Scientist: The target is a bacterial protein annotated as a putative zinc ribbon domain-containing protein, and the binder is an antibody Fv.

Target sequence: MDTKICQSCAMPMEDVSLMGTNLDGSKNEDYCTYCFQKGEFTSEVTMEEMIEICVPHMVQGGMEESEARKYISNILPTLKAWKDK

Starting Fv: VH: EVQLVESGGGLVQPGGSLRLSCVASGLTFDYWAMSWVRQAPGKGLEWVSAISSRGRYIYYSDSVKGRFTISRDSSMNTLYLQMDSLRVEDTAVYFCARFVLRPGGSKNGILGNIDYWGQGTLVTVSS VL: QSVVTQPPSVSAAPGQKVTISCSGGSFDDGGSFVSWYQQLPGTAPKLLIYDNSRRASGIPDRFSGSKSGTSATLDITGLQTGDEADYYCGTDDGSRAAYVFGGGTKLTVL

The predicted pose of the binder on its target:
Amino acid sequence: MDTKICQSCAMPMEDVSLMGTNLDGSKNEDYCTYCFQKGEFTSEVTMEEMIEICVPHMVQGGMEESEARKYISNILPTLKAWKDK
Amino acid sequence: EVQLVESGGGLVQPGGSLRLSCVASGLTFDYWAMSWVRQAPGKGLEWVSAISSRGRYIYYSDSVKGRFTISRDSSMNTLYLQMDSLRVEDTAVYFCARFVLRPGGSKNGILGNIDYWGQGTLVTVSS
Amino acid sequence: QSVVTQPPSVSAAPGQKVTISCSGGSFDDGGSFVSWYQQLPGTAPKLLIYDNSRRASGIPDRFSGSKSGTSATLDITGLQTGDEADYYCGTDDGSRAAYVFGGGTKLTVL
């Protein structure tokens, strides 16, 4: 029972429907459907830009802004999309 | 306590220009994407434009593309809409809006929603 | 731009339930999110529902949203006279890098 998180935006992927797709249409277990479709990332943003997208979304979901920024800033650099940057 | 206050609306002739401003308070302006939405008298909502938190990504509806320019100024916490080559069909109340983007970005359209709206400023284009 | 369709009006008595639909060619199974906005007469719109089914802060649970395929719905239960307003759905416009609202639905509480 492994709850995976998207290796780009850190979103939990608790359901197969949230997983992205490879070029052949099969599910990708590393990235969510909003970040990765048909074997490609859906946008070309920097890690800093991804933080700027994620923080407002987390705040809308109820997280305090400074807490959201601290969390996402600490976790994104450890993820596959960002760790070699 | 988020407040979005628009100004700069008024009466203008077709072919004219007008610049709208929206001063934002109660938020960390640089963290939020912003948008303009308009509503012609007696009509529904029409999305006009959006700009990302740092201004790198800018989007326009087809109806205004090439005529309107969205911009933002971090030092003034202000969103702008420069409207050129105005037409009668641009007559509307223009709302400043805070846009909450979701990951998935520019290639899949503007994923997200509008969680705060200003009260609007009226632009009338008439000869 | 894609056309997003809503019924032009719906009505029901206080205490009843209404369902407002939102449909169009811009929806897809994995790439679109639908939001719902309430506009009381003479006021700016207010966010009710985002991410298909999540209520915005302060919105009572008698407002609920769902999305299936190319169709989304807003359900309002326990209707009150203060719910009389225009309701709009909003969604991304596929791969056109744009946002779009439905045409709006006038709710009358009789």
């Amino acid at each position: 029972m492994d709850t995976k998180i998207c290796q780009s935006c850190a979103m939990p992927m608790e359901d197969v429907s949230l997983m992205g797709t490879n070029l052949d249409g099969s599910k990708n277990e590393d990235y969510c459907t909003y970040c990765f479709q048909k074997g490609e990332f859906t946008s070309e943003v920097t890690m800093e830009e991804m933080i700027e997208i994620c923080v407002p979304h987390m705040v809308q979901g109820g997280m305090e802004e400074s807490e959201a920024r601290k969390y996402i800033s600490n976790i994104l650099p450890t993820l596959k999309a960002w760790k070699d940057k | 306590e988020v407040q979005l206050v628009e100004s700069g609306g008024g009466l203008v002739q077709p072919g004219g220009s007008l610049r709208l401003s929206c001063v934002a308070s109660g938020l960390t302006f640089d963290y939020w994407a912003m948008s303009w939405v308009r509503q012609a008298p007696g009509k529904g909502l029409e999305w006009v434009s959006a700009i990302s938190s740092r201004g790198r990504y800018i989007y326009y509806s087809d109806s205004v593309k090439g005529r309107f320019t969205i911009s933002r100024d971090s030092s003034m916490n202000t969103l702008y809409l420069q409207m050129d080559s105005l037409r009668v069909e641009d007559t509307a109340v223009y709302f400043c809006a805070r846009f909450v983007l979701r990951p998935g970005g520019s290639k899949n359209g503007i994923l997200g929603n509008i969680d705060y709206w200003g009260q609007g400023t009226l632009v009338t284009v008439s000869s | 731009q894609s056309v997003v369709t809503q019924p032009p009006s719906v009505s029901a008595a206080p205490g009843q339930k209404v369902t407002i639909s939102c449909s169009g060619g811009s929806f897809d199974d994995g790439g679109s999110f639908v939001s719902w906005y309430q506009q009381l007469p003479g006021t700016a719109p207010k966010l009710l529902i985002y991410d298909n089914s999540r209520r915005a802060s302060g919105i009572p649970d008698r407002f609920s949203g769902s999305k299936s395929g190319t169709s989304a719905t807003l359900d309002i239960t326990g209707l009150q006279t203060g719910d009389e307003a225009d309701y709009y759905c909003g969604t991304d416009d596929g791969s056109r890098a744009a946002y779009v609202f439905g045409g709006g639905t006038k709710l009358t509480v009789l």

Where does it sit?

Colleague: On a surface of helices and loops, with acidic E49 and E52 beside hydrophobic I53 and P56. H: and L: mark the heavy and light chains, each numbered sequentially, and target residues have no prefix. All structures and binding effects here are computed, not measured.

Scientist: The starting design is the current lead. What does a step with H:V100L and L:G31R do? The CDR-H3 valine rests against P56 and Q60, and the CDR-L1 glycine grazes Q37.

Colleague: Computed binding goes down, and no reliable pose emerges. Either larger side chain might cause crowding.

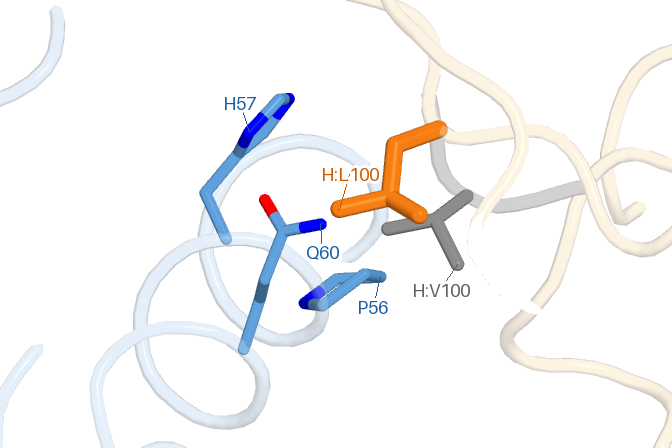
H:V100L near P56, H57 and Q60, with the old side chain gray, the new one orange and target residues blue. Each close-up shows one of several predicted models, with close polar atoms joined by dashes; the text counts only contacts that most of the models share.

Scientist: And H:V100L with H:R102M, whose arginine lies against H57?

Colleague: The pair ranks lower. The pose is again uncertain, and the shared leucine becomes a suspect.

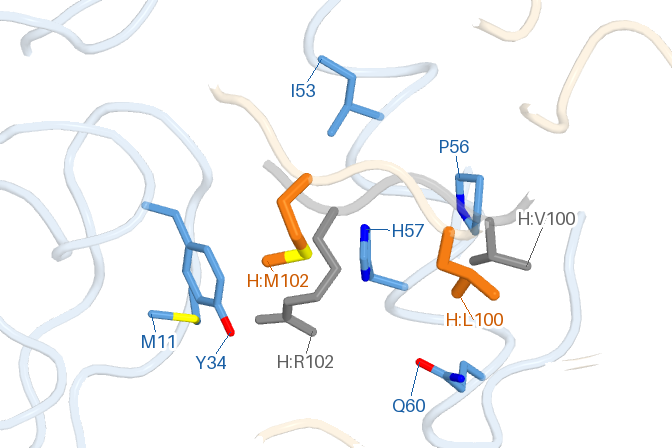
H:R102M and H:V100L with M11, Y34, I53, P56, H57 and Q60.

Scientist: In CDR-H2, H:Y57 hydrogen-bonds to the E44 backbone and touches V45 and E49. What about H:Y57W?

Colleague: Predicted affinity stays about level, so the lead stands. Tryptophan loses the hydrogen bond but also reaches I53, perhaps an even trade.

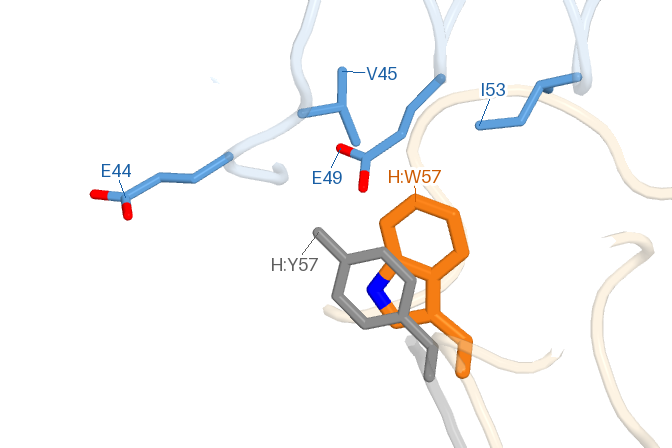
H:Y57W with E44, V45, E49 and I53.

Scientist: Suppose H:R102M comes alone, replacing the arginine against H57.

Colleague: It ranks about the same and is not kept. Methionine retains H57 and adds M11. The charge seems dispensable, which points to H:V100L as the problem in the earlier pair.

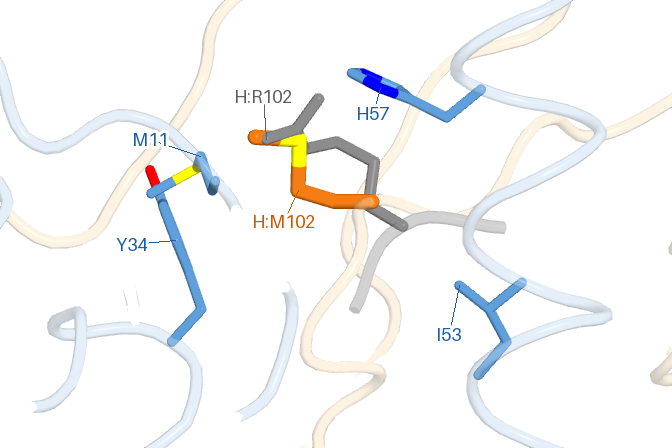
H:R102M with M11, Y34, I53 and H57.

Scientist: Framework residue L:Y50 leans on Q60 and hydrogen-bonds to its backbone, while L:R54 in CDR-L2 brushes G61. How do L:Y50Q and L:R54N fare?

Colleague: The modelled interaction gets much weaker, with no trustworthy pose. Losing the ring against Q60 may matter, but the two substitutions cannot be separated.

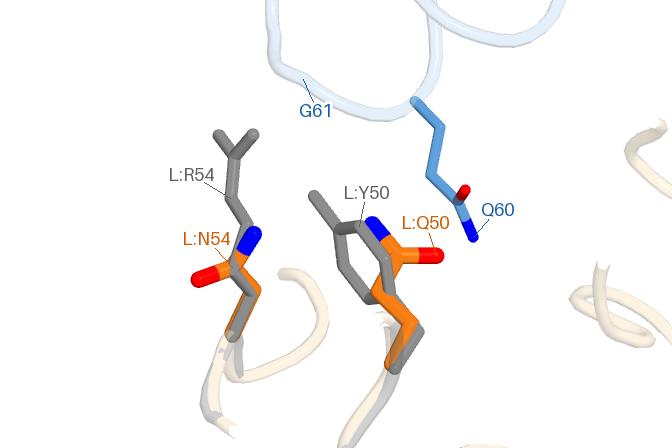
L:Y50Q and L:R54N laid onto the earlier pose, near Q60 and G61.

Scientist: What about H:R102F with L:G31R, replacing the arginine on H57 and the glycine near Q37?

Colleague: Predicted affinity rises, and this becomes the current lead. Phenylalanine contacts Y34 and H57, while the new arginine hydrogen-bonds to Q37. The H:L101 backbone gains a hydrogen bond to H57, and L:Y50 loses its bond to Q60. A ring among aromatic neighbours plausibly helps, though either substitution could contribute.

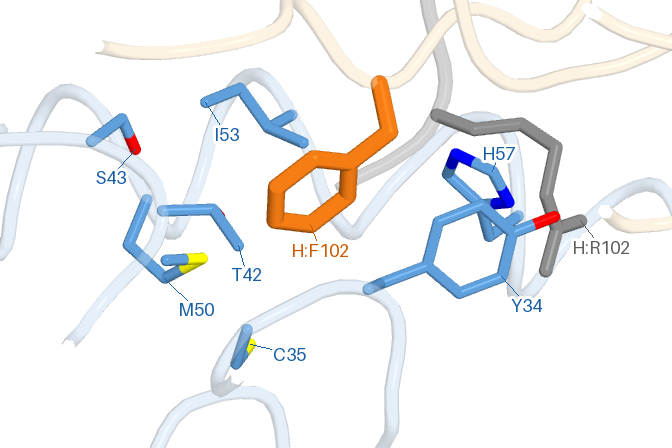
H:R102F with Y34, C35, T42, S43, M50, I53 and H57.

Scientist: With L:R31 now bonded to Q37, what does L:R31Y do?

Colleague: Computed binding hardly moves, so arginine stays. Tyrosine lies against Q37 and K38 and makes a backbone hydrogen bond with Q37. Apparently this position does not need a positive charge.

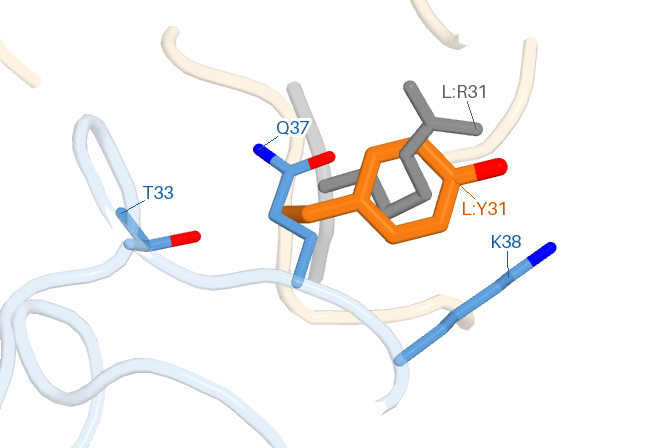
L:R31Y with T33, Q37 and K38.

Scientist: L:Y50 still rests on Q60. What happens with L:Y50M?

Colleague: That is expected to hurt badly, and no dependable pose remains. The lead already lacks the hydrogen bond, so the ring's shape is probably what methionine fails to replace.

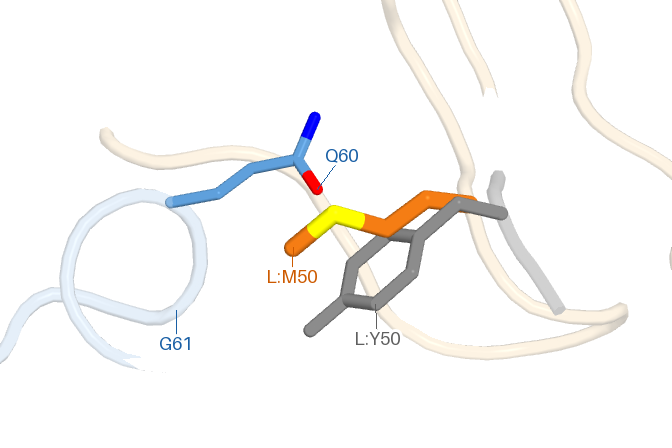
L:Y50M near Q60 and G61.

Scientist: Next come H:Y57W and L:G30D. In the current lead, neither old residue holds a steady target contact.

Colleague: The modelled interaction gets stronger, and both carry forward. Tryptophan touches V45, and the CDR-L1 aspartate forms a salt bridge with K27. That charge pair is an appealing explanation, since tryptophan alone was neutral earlier, but that was in a different background.

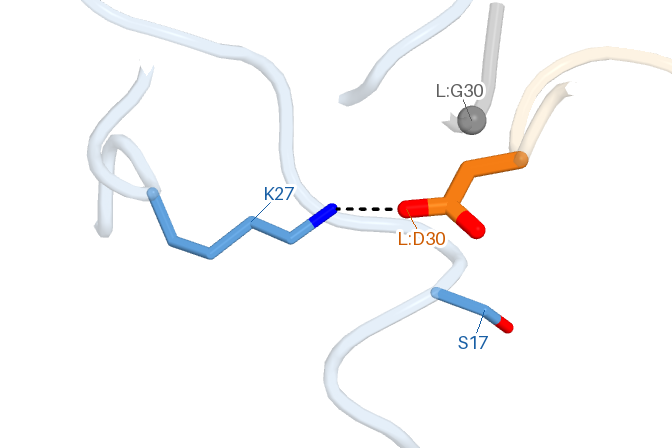
L:G30D with S17 and K27.

Scientist: In CDR-H1, H:Y31 sits against V55, E65 and R69. What does H:Y31H change?

Colleague: It ranks higher and becomes the current lead. Histidine hydrogen-bonds to both E65 and R69, although H:T28 loses its bond to E65. Imidazole can donate and accept hydrogen bonds, which likely suits these oppositely charged neighbours.

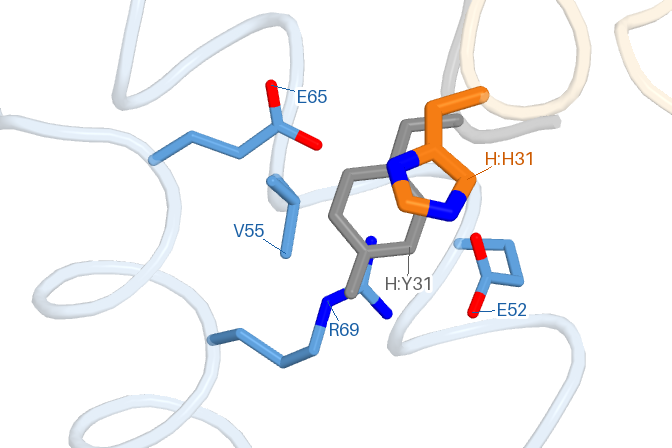
H:Y31H with E52, V55, E65 and R69.

Scientist: How about L:Y50L with L:D51N? The tyrosine contacts Q60, and the CDR-L2 aspartate hydrogen-bonds to Y34.

Colleague: Predicted affinity falls. Both contacts survive, while H:F102 loses touch with M50. The missing ring or charge might matter, but the contacts do not settle it.

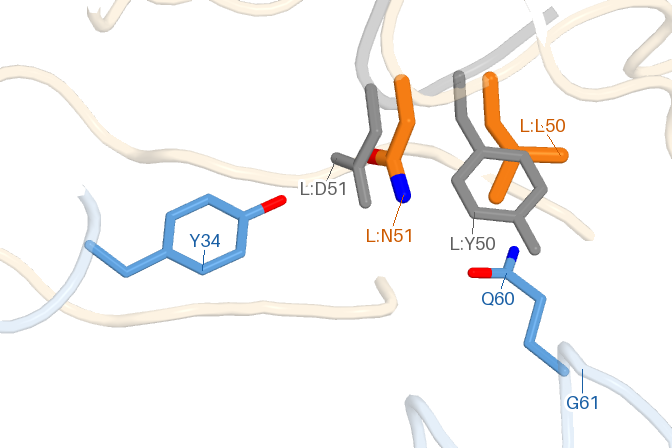
L:Y50L and L:D51N with Y34, Q60 and G61.

Scientist: H:R54 in CDR-H2 forms a salt bridge with E52, and H:V100 now touches P56, H57 and Q60. What of H:R54S with H:V100L?

Colleague: Together they are expected to hurt. Serine makes no lasting contact, leucine finds no new partners, and the H:L101 backbone bond to H57 disappears. The lost bridge and the extra bulk could each be costly.

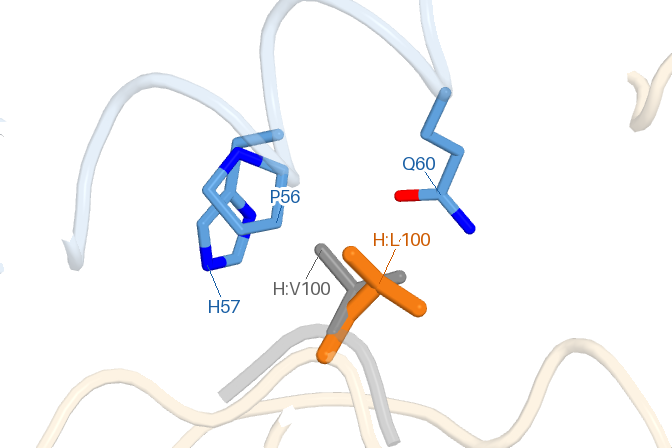
H:V100L with P56, H57 and Q60.

Scientist: Take H:V100L, at that same spot, with H:F102M. The phenylalanine now nestles among Y34, C35, M50 and I53.

Colleague: Computed binding drops. Leucine keeps valine's partners, and methionine touches Y34, I53 and H57 but misses C35 and M50. It may fill the pocket less well, though leucine could share the blame.

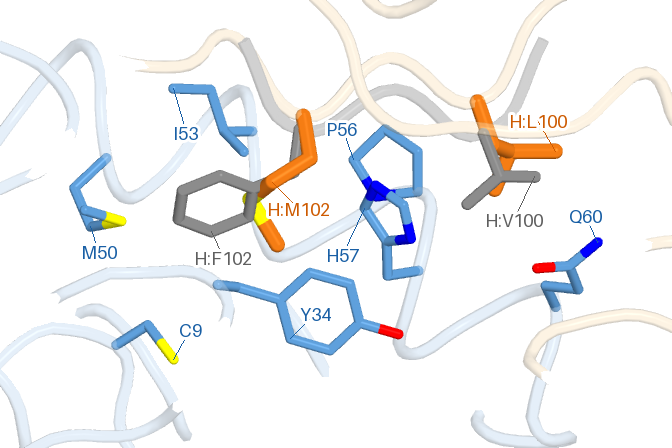
H:F102M and H:V100L with C9, Y34, M50, I53, P56, H57 and Q60.

Scientist: And H:H31Y with H:R54S, replacing the histidine bonded to E65 and R69 and the arginine paired with E52?

Colleague: This variant ranks lower. Tyrosine returns to V55, E65 and R69 without histidine's hydrogen bonds, and serine loses E52. H:T28 and H:W32 gain bonds to E65, seemingly too little to compensate.

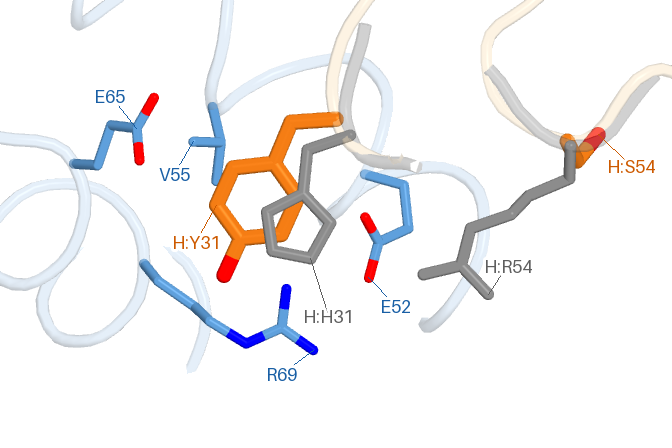
H:H31Y and H:R54S with E52, V55, E65 and R69.

Scientist: What if H:R54S, at the E52 bridge, accompanies H:F102M, in the pocket by Y34 and M50?

Colleague: The modelled interaction weakens. The pose shifts, serine has no stable partner, and methionine touches only H57. Altering both likely anchors may let the Fv slide.

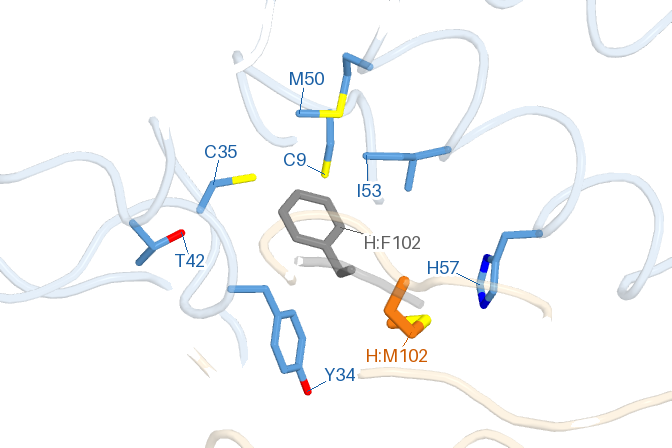
H:F102M with C9, Y34, C35, T42, M50, I53 and H57.

Scientist: What about H:F102S alone, replacing the ring against Y34, C35, M50 and I53?

Colleague: Down goes computed binding. Serine only skims I53 and H57, and the H:L101 backbone bond is lost. This isolates the position and suggests that the pocket needs hydrophobic bulk.

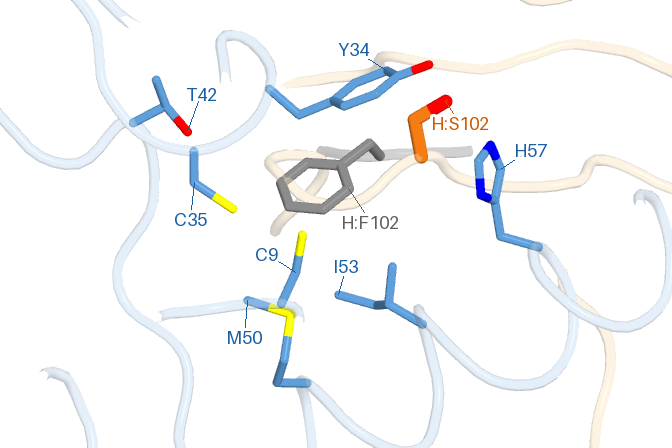
H:F102S with C9, Y34, C35, T42, M50, I53 and H57.

Scientist: H:N108 in CDR-H3 lightly touches Q37 and T42, and L:Y50 lies on Q60. How do H:N108Y and L:Y50D fare?

Colleague: Predicted affinity falls sharply, and the pose cannot be placed with confidence. That fits the other variants lacking L:Y50, though the new heavy-chain tyrosine may also interfere.

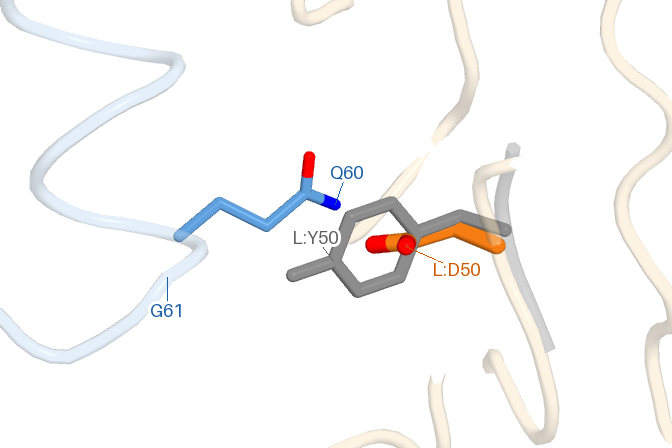
L:Y50D laid onto the earlier pose, near Q60 and G61.

Scientist: Which design comes out best overall?

Colleague: The one carrying H:Y31H, H:Y57W, H:R102F, L:G30D and L:G31R. It ranks far higher than the start, and its predicted interface is moderately confident.

Final Fv: VH: EVQLVESGGGLVQPGGSLRLSCVASGLTFDHWAMSWVRQAPGKGLEWVSAISSRGRWIYYSDSVKGRFTISRDSSMNTLYLQMDSLRVEDTAVYFCARFVLFPGGSKNGILGNIDYWGQGTLVTVSS VL: QSVVTQPPSVSAAPGQKVTISCSGGSFDDDRSFVSWYQQLPGTAPKLLIYDNSRRASGIPDRFSGSKSGTSATLDITGLQTGDEADYYCGTDDGSRAAYVFGGGTKLTVL

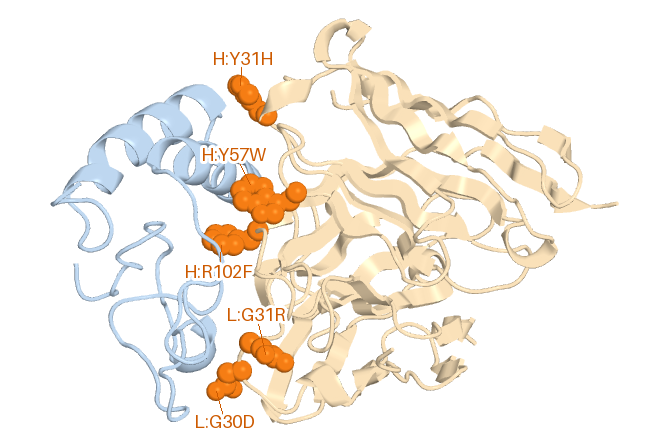
The final complex, with the target pale blue, the binder pale orange and side chains that differ from the start as orange spheres.

Scientist: So what does this target want from a binder?

Colleague: The predictions favor an aromatic ring at H:102 among Y34, C35, M50 and I53, a compact valine at H:100 against P56, and tyrosine at L:50 on Q60. Around these, they favor histidine at H:31 to hydrogen-bond with E65 and R69. Arginine at H:54 facing E52 and aspartate at L:30 facing K27 also look useful, though neither was changed alone. The unvaried H:W32 covers P56 and V59, and H:R56 pairs with E49.

There is more freedom at H:57, which accepts tyrosine or tryptophan, and at L:31, which accepts arginine or tyrosine. The predictions argue against leucine at H:100, a small polar residue at H:102, losing the E52 salt bridge and, most strongly, replacing the L:Y50 ring.